An antibody Fv against a bacterial carrier domain

The starting design was an antibody Fv set against a bacterial carrier domain-containing protein, with its heavy chain mostly on the target's helices and its light chain mostly on adjoining loops. All structures and binding outcomes here were computed predictions, not measurements.

Target sequence: MHDQLLALITGVVEELNERRSEKIPTEDLPGVVLYGDAGVFDSMHLVNFLALVEEALEDEFDVEISLTSEKAVSRRVSPFSSVRRLIDFIDEEMRLAAAS

Starting design: VH: EVQLQQSGPGLVKPSQTLSLTCAISGDSISNGGVFWNWIRQSPSRGLEWLGRTLSTRRVRNDYAVSVKSRITINPDTSKNQFSLQLNSVTPEDTAVYYCARLYGGDDPDSEGDKKSVWGQGTMVTVSS VL: QAVVTQPASVSGSPGQSITISCTGTSSGIENQFFVSWYQQHPGKAPKLIIYEVKPASSGISYRFSGSKSGNTASLTISGLQAEDEANYYCSSLFLIMSFGGGTKVTVL

Predicted structure:
């Protein structure tokens, strides 16, 4: 699952990079900080990125997961501190959706 | 120049549905990376975000928890507008309602004055 | 769901600088605390003047500046003028949008 999610997120990042003047590095994508002082996104661009990831998840896995939910907002460890942490959050949400 | 023009009734009776419309000029509701929001303001609650709609290849909506059970925001691409419906209103829903455009799109380095554009506001009173 | 808090009022004399604070109440990570600032004159819609730490657009007066340190952000208005008398709201745009309670700025 992690390899599939990494490939999915890489695709979204590459799509964004076609229009960005300062490219998001993809060579060590799991280590990239998404949001924060060192993050590649400001607040509004983060929401746009998450919406694209949500769409890609629906396209590939036929799941509806909200990455802007209160679960993400209220976590002690931010899922946006790195791409790896975002992948862990999505993987957990997908497992919870399958169990219900 | 992007402009938002609001319309809708200023008086709604309790238990009815509040319905407002925000017409967009100078931009398309279908453009990626743009968030179309409803926000309200009252003396007792201050500014309160209600929700937004965002178009990728699909319509995506996010709603504030406080109103999630009663709110619907609908984009209308043929009319280039988006609407607010708030069901089962009470006098506590009395407020000035605003629509607002927020930009979060393609290139963070090419932002313009379009980052935040607000409608004129609509005073809505919920009273019998 | 007030994520941020701000003082109810601040006043200053023409030509002075004033600062309005905005403190996060539920942020878990200080390096992810960013707020934006809106100015609202009576009868008008709020206007975004600071997007996180930067001016919202080139049309915003250089007298308005934003800063942050830890879990506190600040709006500074230098060279205070009568037209700066308004309500000022800090706002978090992190995932969802939220607003502080507003600060009334009075020019004495």

Residues are numbered sequentially along each chain. Heavy-chain Arg57, Arg58 and Arg60 faced the target's acidic Glu54, Glu55, Glu58 and Asp59, while light-chain Phe94 and Leu95 covered a hydrophobic patch around target Phe80. Each design was compared with the parent sequence, the best one so far.

The heavy-chain Gly32Thr + Asp107Asn + light-chain Phe34Glu mutant looked like a large step backward in predicted binding. The new glutamate lost the ring's contact with target Gly36 and approached the like charge of Asp37, while the asparagine left target Arg20. No single swap could be blamed.

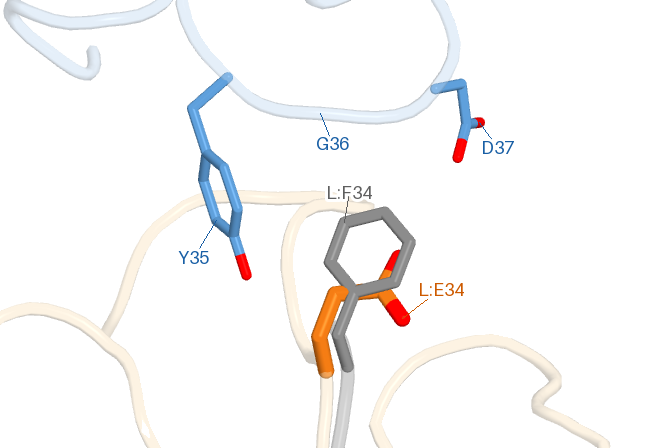
Light-chain Phe34Glu near target Tyr35, Gly36 and Asp37, with the old side chain gray, the new one orange and target residues blue. These views use one predicted model apiece and draw its polar contacts as dashes; the text goes by what most predictions agree on, which may be fewer bonds.

Heavy-chain Asp106Leu + light-chain Phe34Ile + Tyr51Val was predicted to disfavor complex formation, and strongly. The leucine reached target Leu16 but gave up a salt bridge to Arg19. The valine lacked the tyrosine's hydrogen bonds to target Asp42 and Met44, and the binder shifted position.

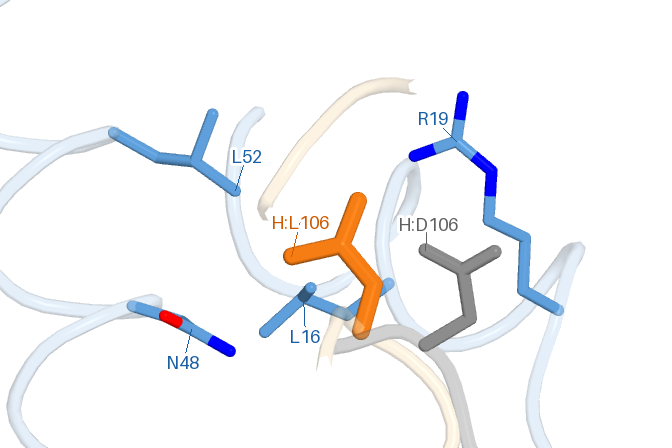
Heavy-chain Asp106Leu with target Leu16, Arg19, Asn48 and Leu52.

With light-chain Gln32Tyr + Phe34Glu, the binder was predicted to grip the target worse. The tyrosine lay along target Tyr35 to Asp37 without the glutamine's hydrogen bonds to Tyr35 and Ser78. The glutamate bonded to target Tyr35 and Ser43 but sat near acidic Asp42.

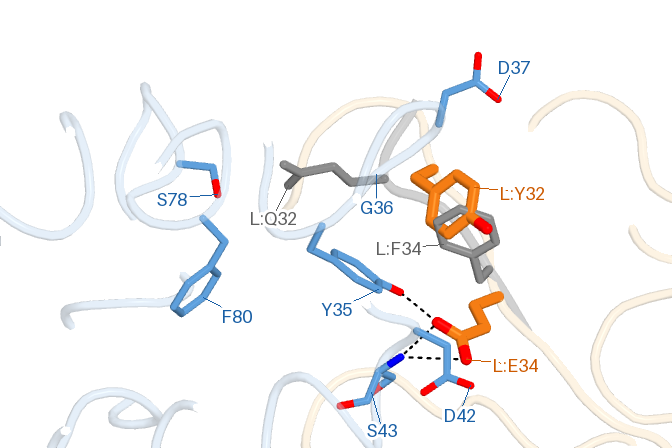
Light-chain Gln32Tyr + Phe34Glu with target Tyr35, Asp37, Asp42, Ser43 and Ser78.

The heavy-chain Gly33Ser + Asp106Gln + Asp107Gln variant was expected to bind about as well as the parent sequence. The aspartates' contacts with target Arg19 and Arg20 disappeared, salt bridge included, which suggested that they contributed little here.

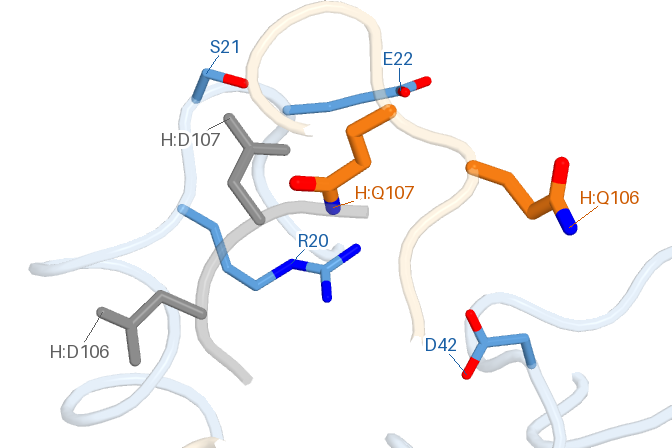
Heavy-chain Asp106Gln + Asp107Gln near target Arg20, Ser21 and Asp42, with the old binder laid onto the new pose.

The binder with heavy-chain Arg52Pro + light-chain Phe94Leu + Leu95Ile was predicted to bind far less avidly than the parent sequence. Both light-chain replacements lost target Phe80 and only grazed the surface, and the binder moved. Poorer hydrophobic fit was a plausible cause, as was backbone strain from the proline.

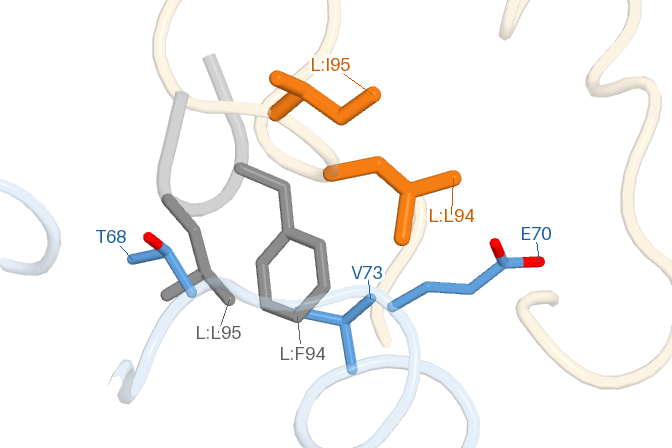
Light-chain Phe94Leu + Leu95Ile near target Thr68, Glu70 and Val73, with the old binder laid onto the new pose.

Heavy-chain Arg58Tyr + Asp109Ile was evaluated next, and was modelled as about as tight a binder as the parent sequence. The tyrosine replaced salt bridges to target Glu58 and Asp59 with close contact and a hydrogen bond, perhaps a fair exchange. The isoleucine gave up a hydrogen bond to target Ser21.

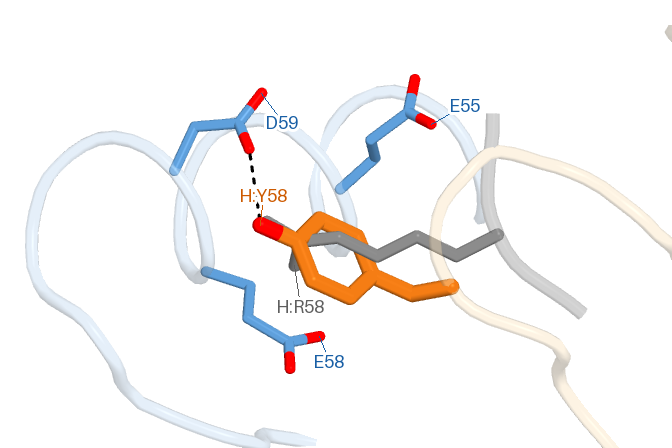
Heavy-chain Arg58Tyr with target Glu55, Glu58 and Asp59.

The heavy-chain Arg57Gln + Asp106Met + light-chain Tyr51Val mutant looked like a step backward in the predictions. The methionine settled against target Leu16, Arg19 and Leu52, but salt bridges to target Arg19, Glu55 and Asp59 vanished, as did the tyrosine's hydrogen bonds. The starting design remained the parent sequence.

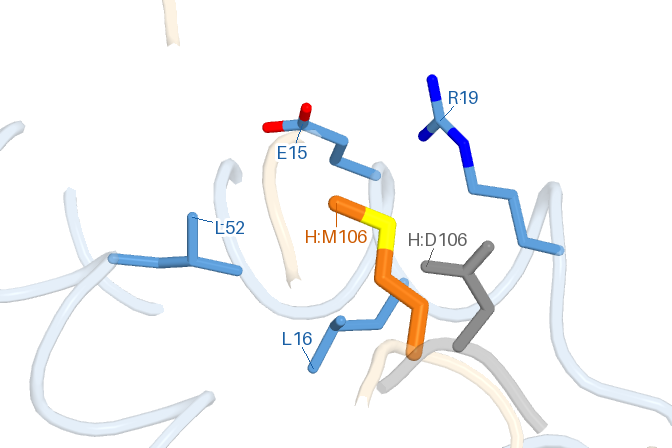
Heavy-chain Asp106Met with target Glu15, Leu16, Arg19 and Leu52.

Heavy-chain Phe35His + Asp113Val was predicted to favor complex formation. Histidine kept a ring against target Met44 and Val47 and added a hydrogen bond to Asn48, which a phenyl ring cannot supply. The valine met target His45, where the aspartate had made no lasting contact. Either swap could have helped, and both entered the parent sequence.

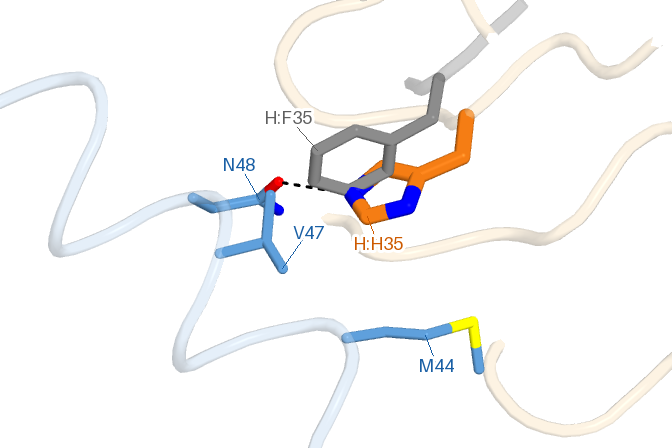
Heavy-chain Phe35His with target Met44, Val47 and Asn48.

With heavy-chain Arg58His + light-chain Asn31Arg, the modelled grip was about the same. The histidine stayed on target Glu55 without the salt bridges to Glu58 and Asp59, which again seemed dispensable. The light-chain swap traded a backbone bond with target Asp37 for a bond to Val73. Neither swap was kept.

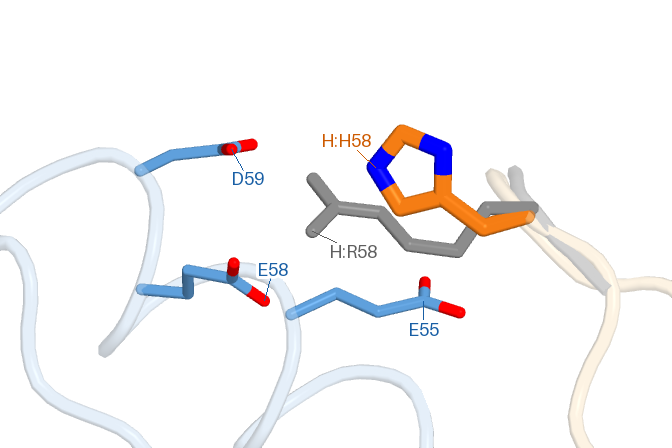
Heavy-chain Arg58His with target Glu55, Glu58 and Asp59.

The heavy-chain Thr56Arg + light-chain Glu52Asp variant was expected to bind less tightly than the parent sequence. The arginine lost the threonine's hydrogen bond to target Glu55 and brought positive charge near Arg19. The aspartate, one carbon shorter than glutamate, no longer reached target Ser43.

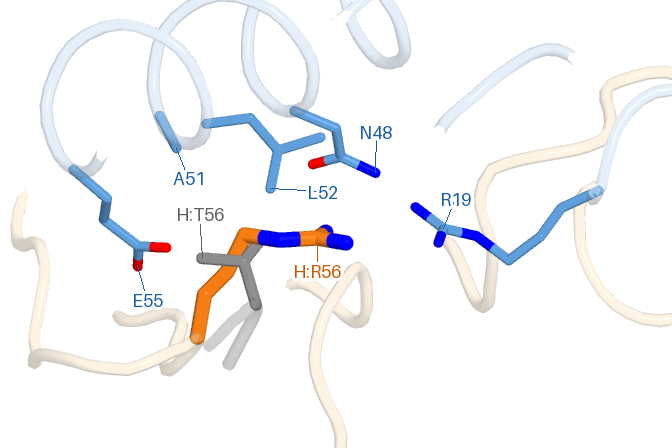
Heavy-chain Thr56Arg with target Arg19, Leu52 and Glu55.

The binder with heavy-chain Leu54Gln + light-chain Tyr51Phe + Phe94Ile was predicted to bind less avidly than the parent sequence. The glutamine gained a hydrogen bond to target Asn48, but removing the tyrosine hydroxyl cost one to Asp42. The isoleucine lost target Leu46, perhaps filling the patch less fully than a ring.

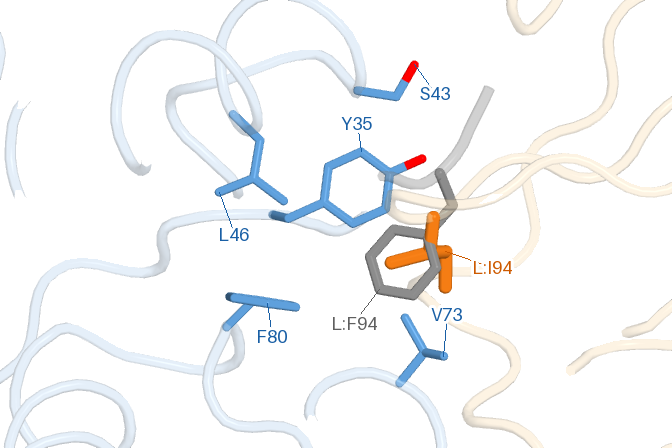
Light-chain Phe94Ile with target Tyr35, Leu46, Val73 and Phe80.

Heavy-chain Arg60Asp + Leu102Pro + light-chain Asn31Asp gave a far looser predicted binder than the parent sequence. The arginine's salt bridge to target Glu54 and hydrogen bond to Thr68 were lost, and the proline left target Met44. The light-chain aspartate sat beside the like charge of target Asp37, and the binder shifted.

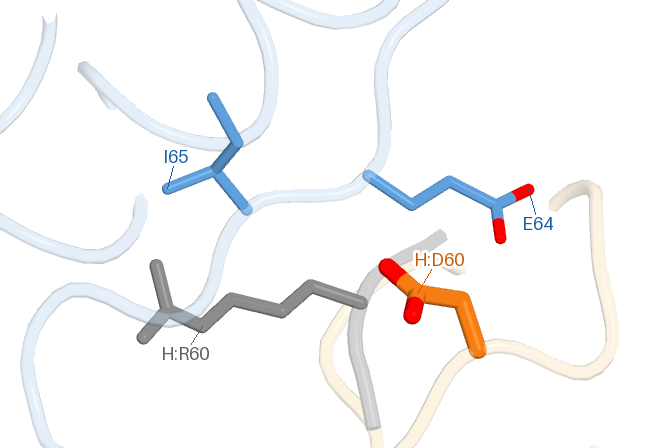
Heavy-chain Arg60Asp with target Glu64 and Ile65, the old binder laid onto the new pose.

The heavy-chain Asp107Asn + light-chain Gln32Glu + Phe34Glu mutant looked like a wash in predicted binding. The asparagine kept a hydrogen bond to target Ser21 and added another to its backbone. Light-chain Glu32 still rested on target Tyr35 but lost the glutamine's hydrogen bonds, while light-chain Glu34 bonded to target Tyr35 and Ser43 close to the like charge of Asp42. Gains and losses may have cancelled, and the parent sequence was unchanged.

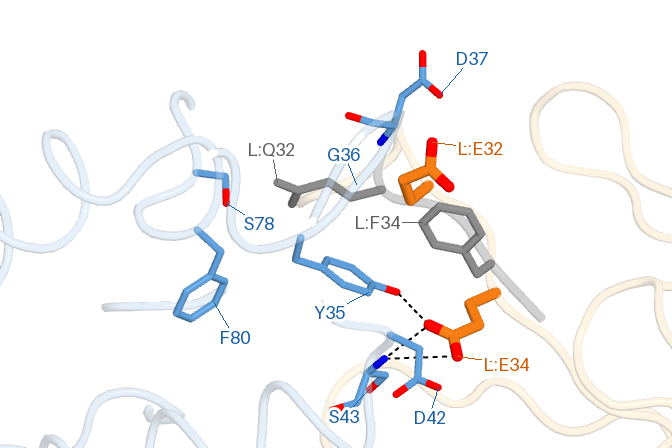
Light-chain Gln32Glu + Phe34Glu with target Tyr35, Asp37, Asp42, Ser43 and Ser78.

Heavy-chain Arg60Lys + Pro108Ser + light-chain Phe34Leu was expected to favor complex formation. Lysine preserved the bonds to target Glu54 and Thr68 and also nestled against both, possibly because it is slimmer than arginine. The serine gave up the proline's contacts with target Arg20 and His45, while neighboring heavy-chain Asp107 gained a salt bridge to target Arg20. The leucine still covered target Tyr35 and Gly36. Credit could not be divided, and all three swaps entered the parent sequence.

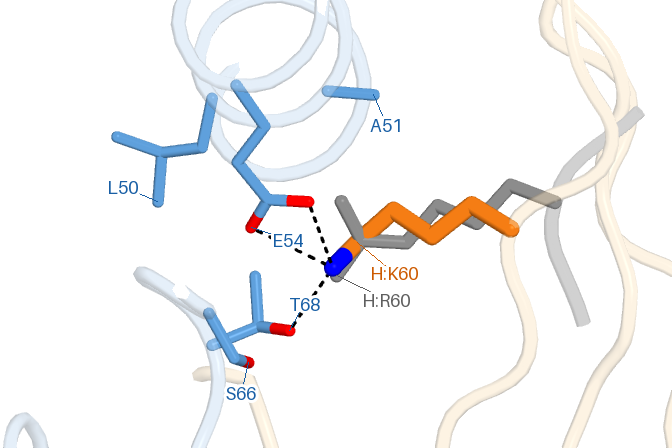
Heavy-chain Arg60Lys with target Ala51, Glu54 and Thr68.

With light-chain Gln32Tyr + Leu34Glu, the binder was predicted to grip the target about the same. The tyrosine leaned on target Tyr35 and Ser78 in place of the glutamine's hydrogen bonds. The glutamate gained a backbone hydrogen bond to target Tyr35 but left Gly36 and came near acidic Asp37. The same two residues had lowered predicted binding in the starting design, so their effect seemed to depend on the surrounding sequence, although the contacts did not show why. Neither swap was kept.

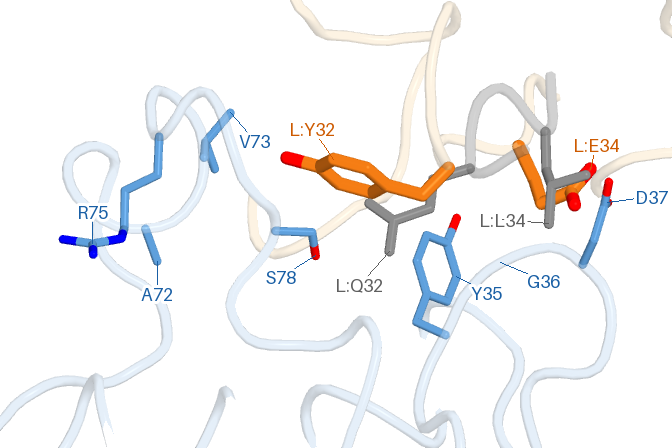
Light-chain Gln32Tyr + Leu34Glu with target Tyr35, Gly36, Asp37 and Ser78.

The heavy-chain Arg57Gly + light-chain Tyr51Ser variant was expected to bind about as well as the parent sequence. Glycine gave up a salt bridge to target Glu15 and a backbone hydrogen bond to Glu55, and serine lost the tyrosine's hold on target Asp42. The contacts did not explain why this cost so little, but neither side chain appeared essential in this background. The parent sequence stayed as it was.

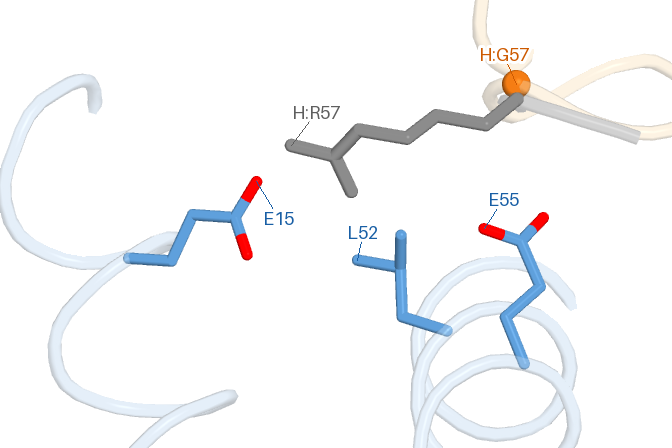
Heavy-chain Arg57Gly with target Glu15, Leu52 and Glu55.

The binder with heavy-chain His35Phe + Arg57Asn + Tyr103Ser was predicted to bind less avidly than the parent sequence. The restored phenylalanine still lay against target Met44 and Val47, but the hydrogen bond to Asn48 disappeared, along with one from the heavy-chain Gly33 backbone. The asparagine traded the salt bridge to target Glu15 for a hydrogen bond to Glu55, and the serine, like the tyrosine, only brushed target Met44. Because removing heavy-chain Arg57 had just been tolerated, the lost bonds to target Asn48 were a plausible cause, though no design isolated them.

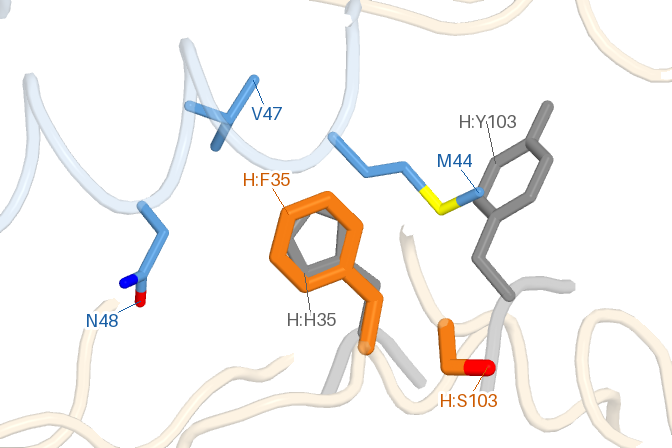
Heavy-chain His35Phe + Tyr103Ser with target Met44, Val47 and Asn48.

The best design overall carried heavy-chain Phe35His + Arg60Lys + Pro108Ser + Asp113Val + light-chain Phe34Leu. It was predicted to bind better than the starting design, and its interface was modelled with confidence.

Final design: VH: EVQLQQSGPGLVKPSQTLSLTCAISGDSISNGGVHWNWIRQSPSRGLEWLGRTLSTRRVKNDYAVSVKSRITINPDTSKNQFSLQLNSVTPEDTAVYYCARLYGGDDSDSEGVKKSVWGQGTMVTVSS VL: QAVVTQPASVSGSPGQSITISCTGTSSGIENQFLVSWYQQHPGKAPKLIIYEVKPASSGISYRFSGSKSGNTASLTISGLQAEDEANYYCSSLFLIMSFGGGTKVTVL

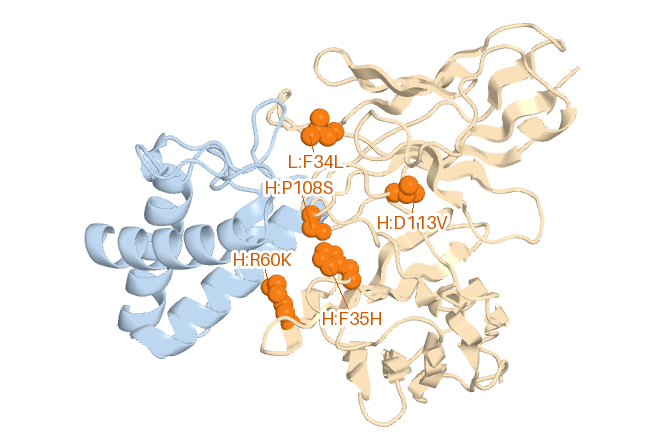
The whole final complex, with the target pale blue, the binder pale orange and the side chains that differ from the start as orange spheres.

Against this target, the predictions favored a hydrophobic center bordered by well-placed polar groups. Light-chain Phe94 and Leu95 supplied a ring and a nonpolar branch for target Leu46, Val73 and Phe80. At heavy-chain position 35, the favored side chain was a ring that could also form a hydrogen bond to target Asn48, and at heavy-chain position 60 it was a long, positive one reaching target Glu54 and Thr68. Small, polar heavy-chain Thr56 suited target Glu55, light-chain Glu52 had the length to reach target Ser43, and a nonpolar residue at light-chain position 34 covered target Tyr35 and Gly36. Heavy-chain Arg57 and Arg58 could each be replaced in some designs despite their salt bridges.

The predictions disfavored designs that exchanged the light-chain Phe94 ring for an aliphatic side chain, shortened light-chain Glu52, or put proline at heavy-chain position 52 or 102. They also went against designs with an acid at heavy-chain position 60 or an arginine at heavy-chain position 56, and new acids beside target Asp37 or Asp42 at best broke even. Because every design combined several swaps, each of these preferences remained an inference.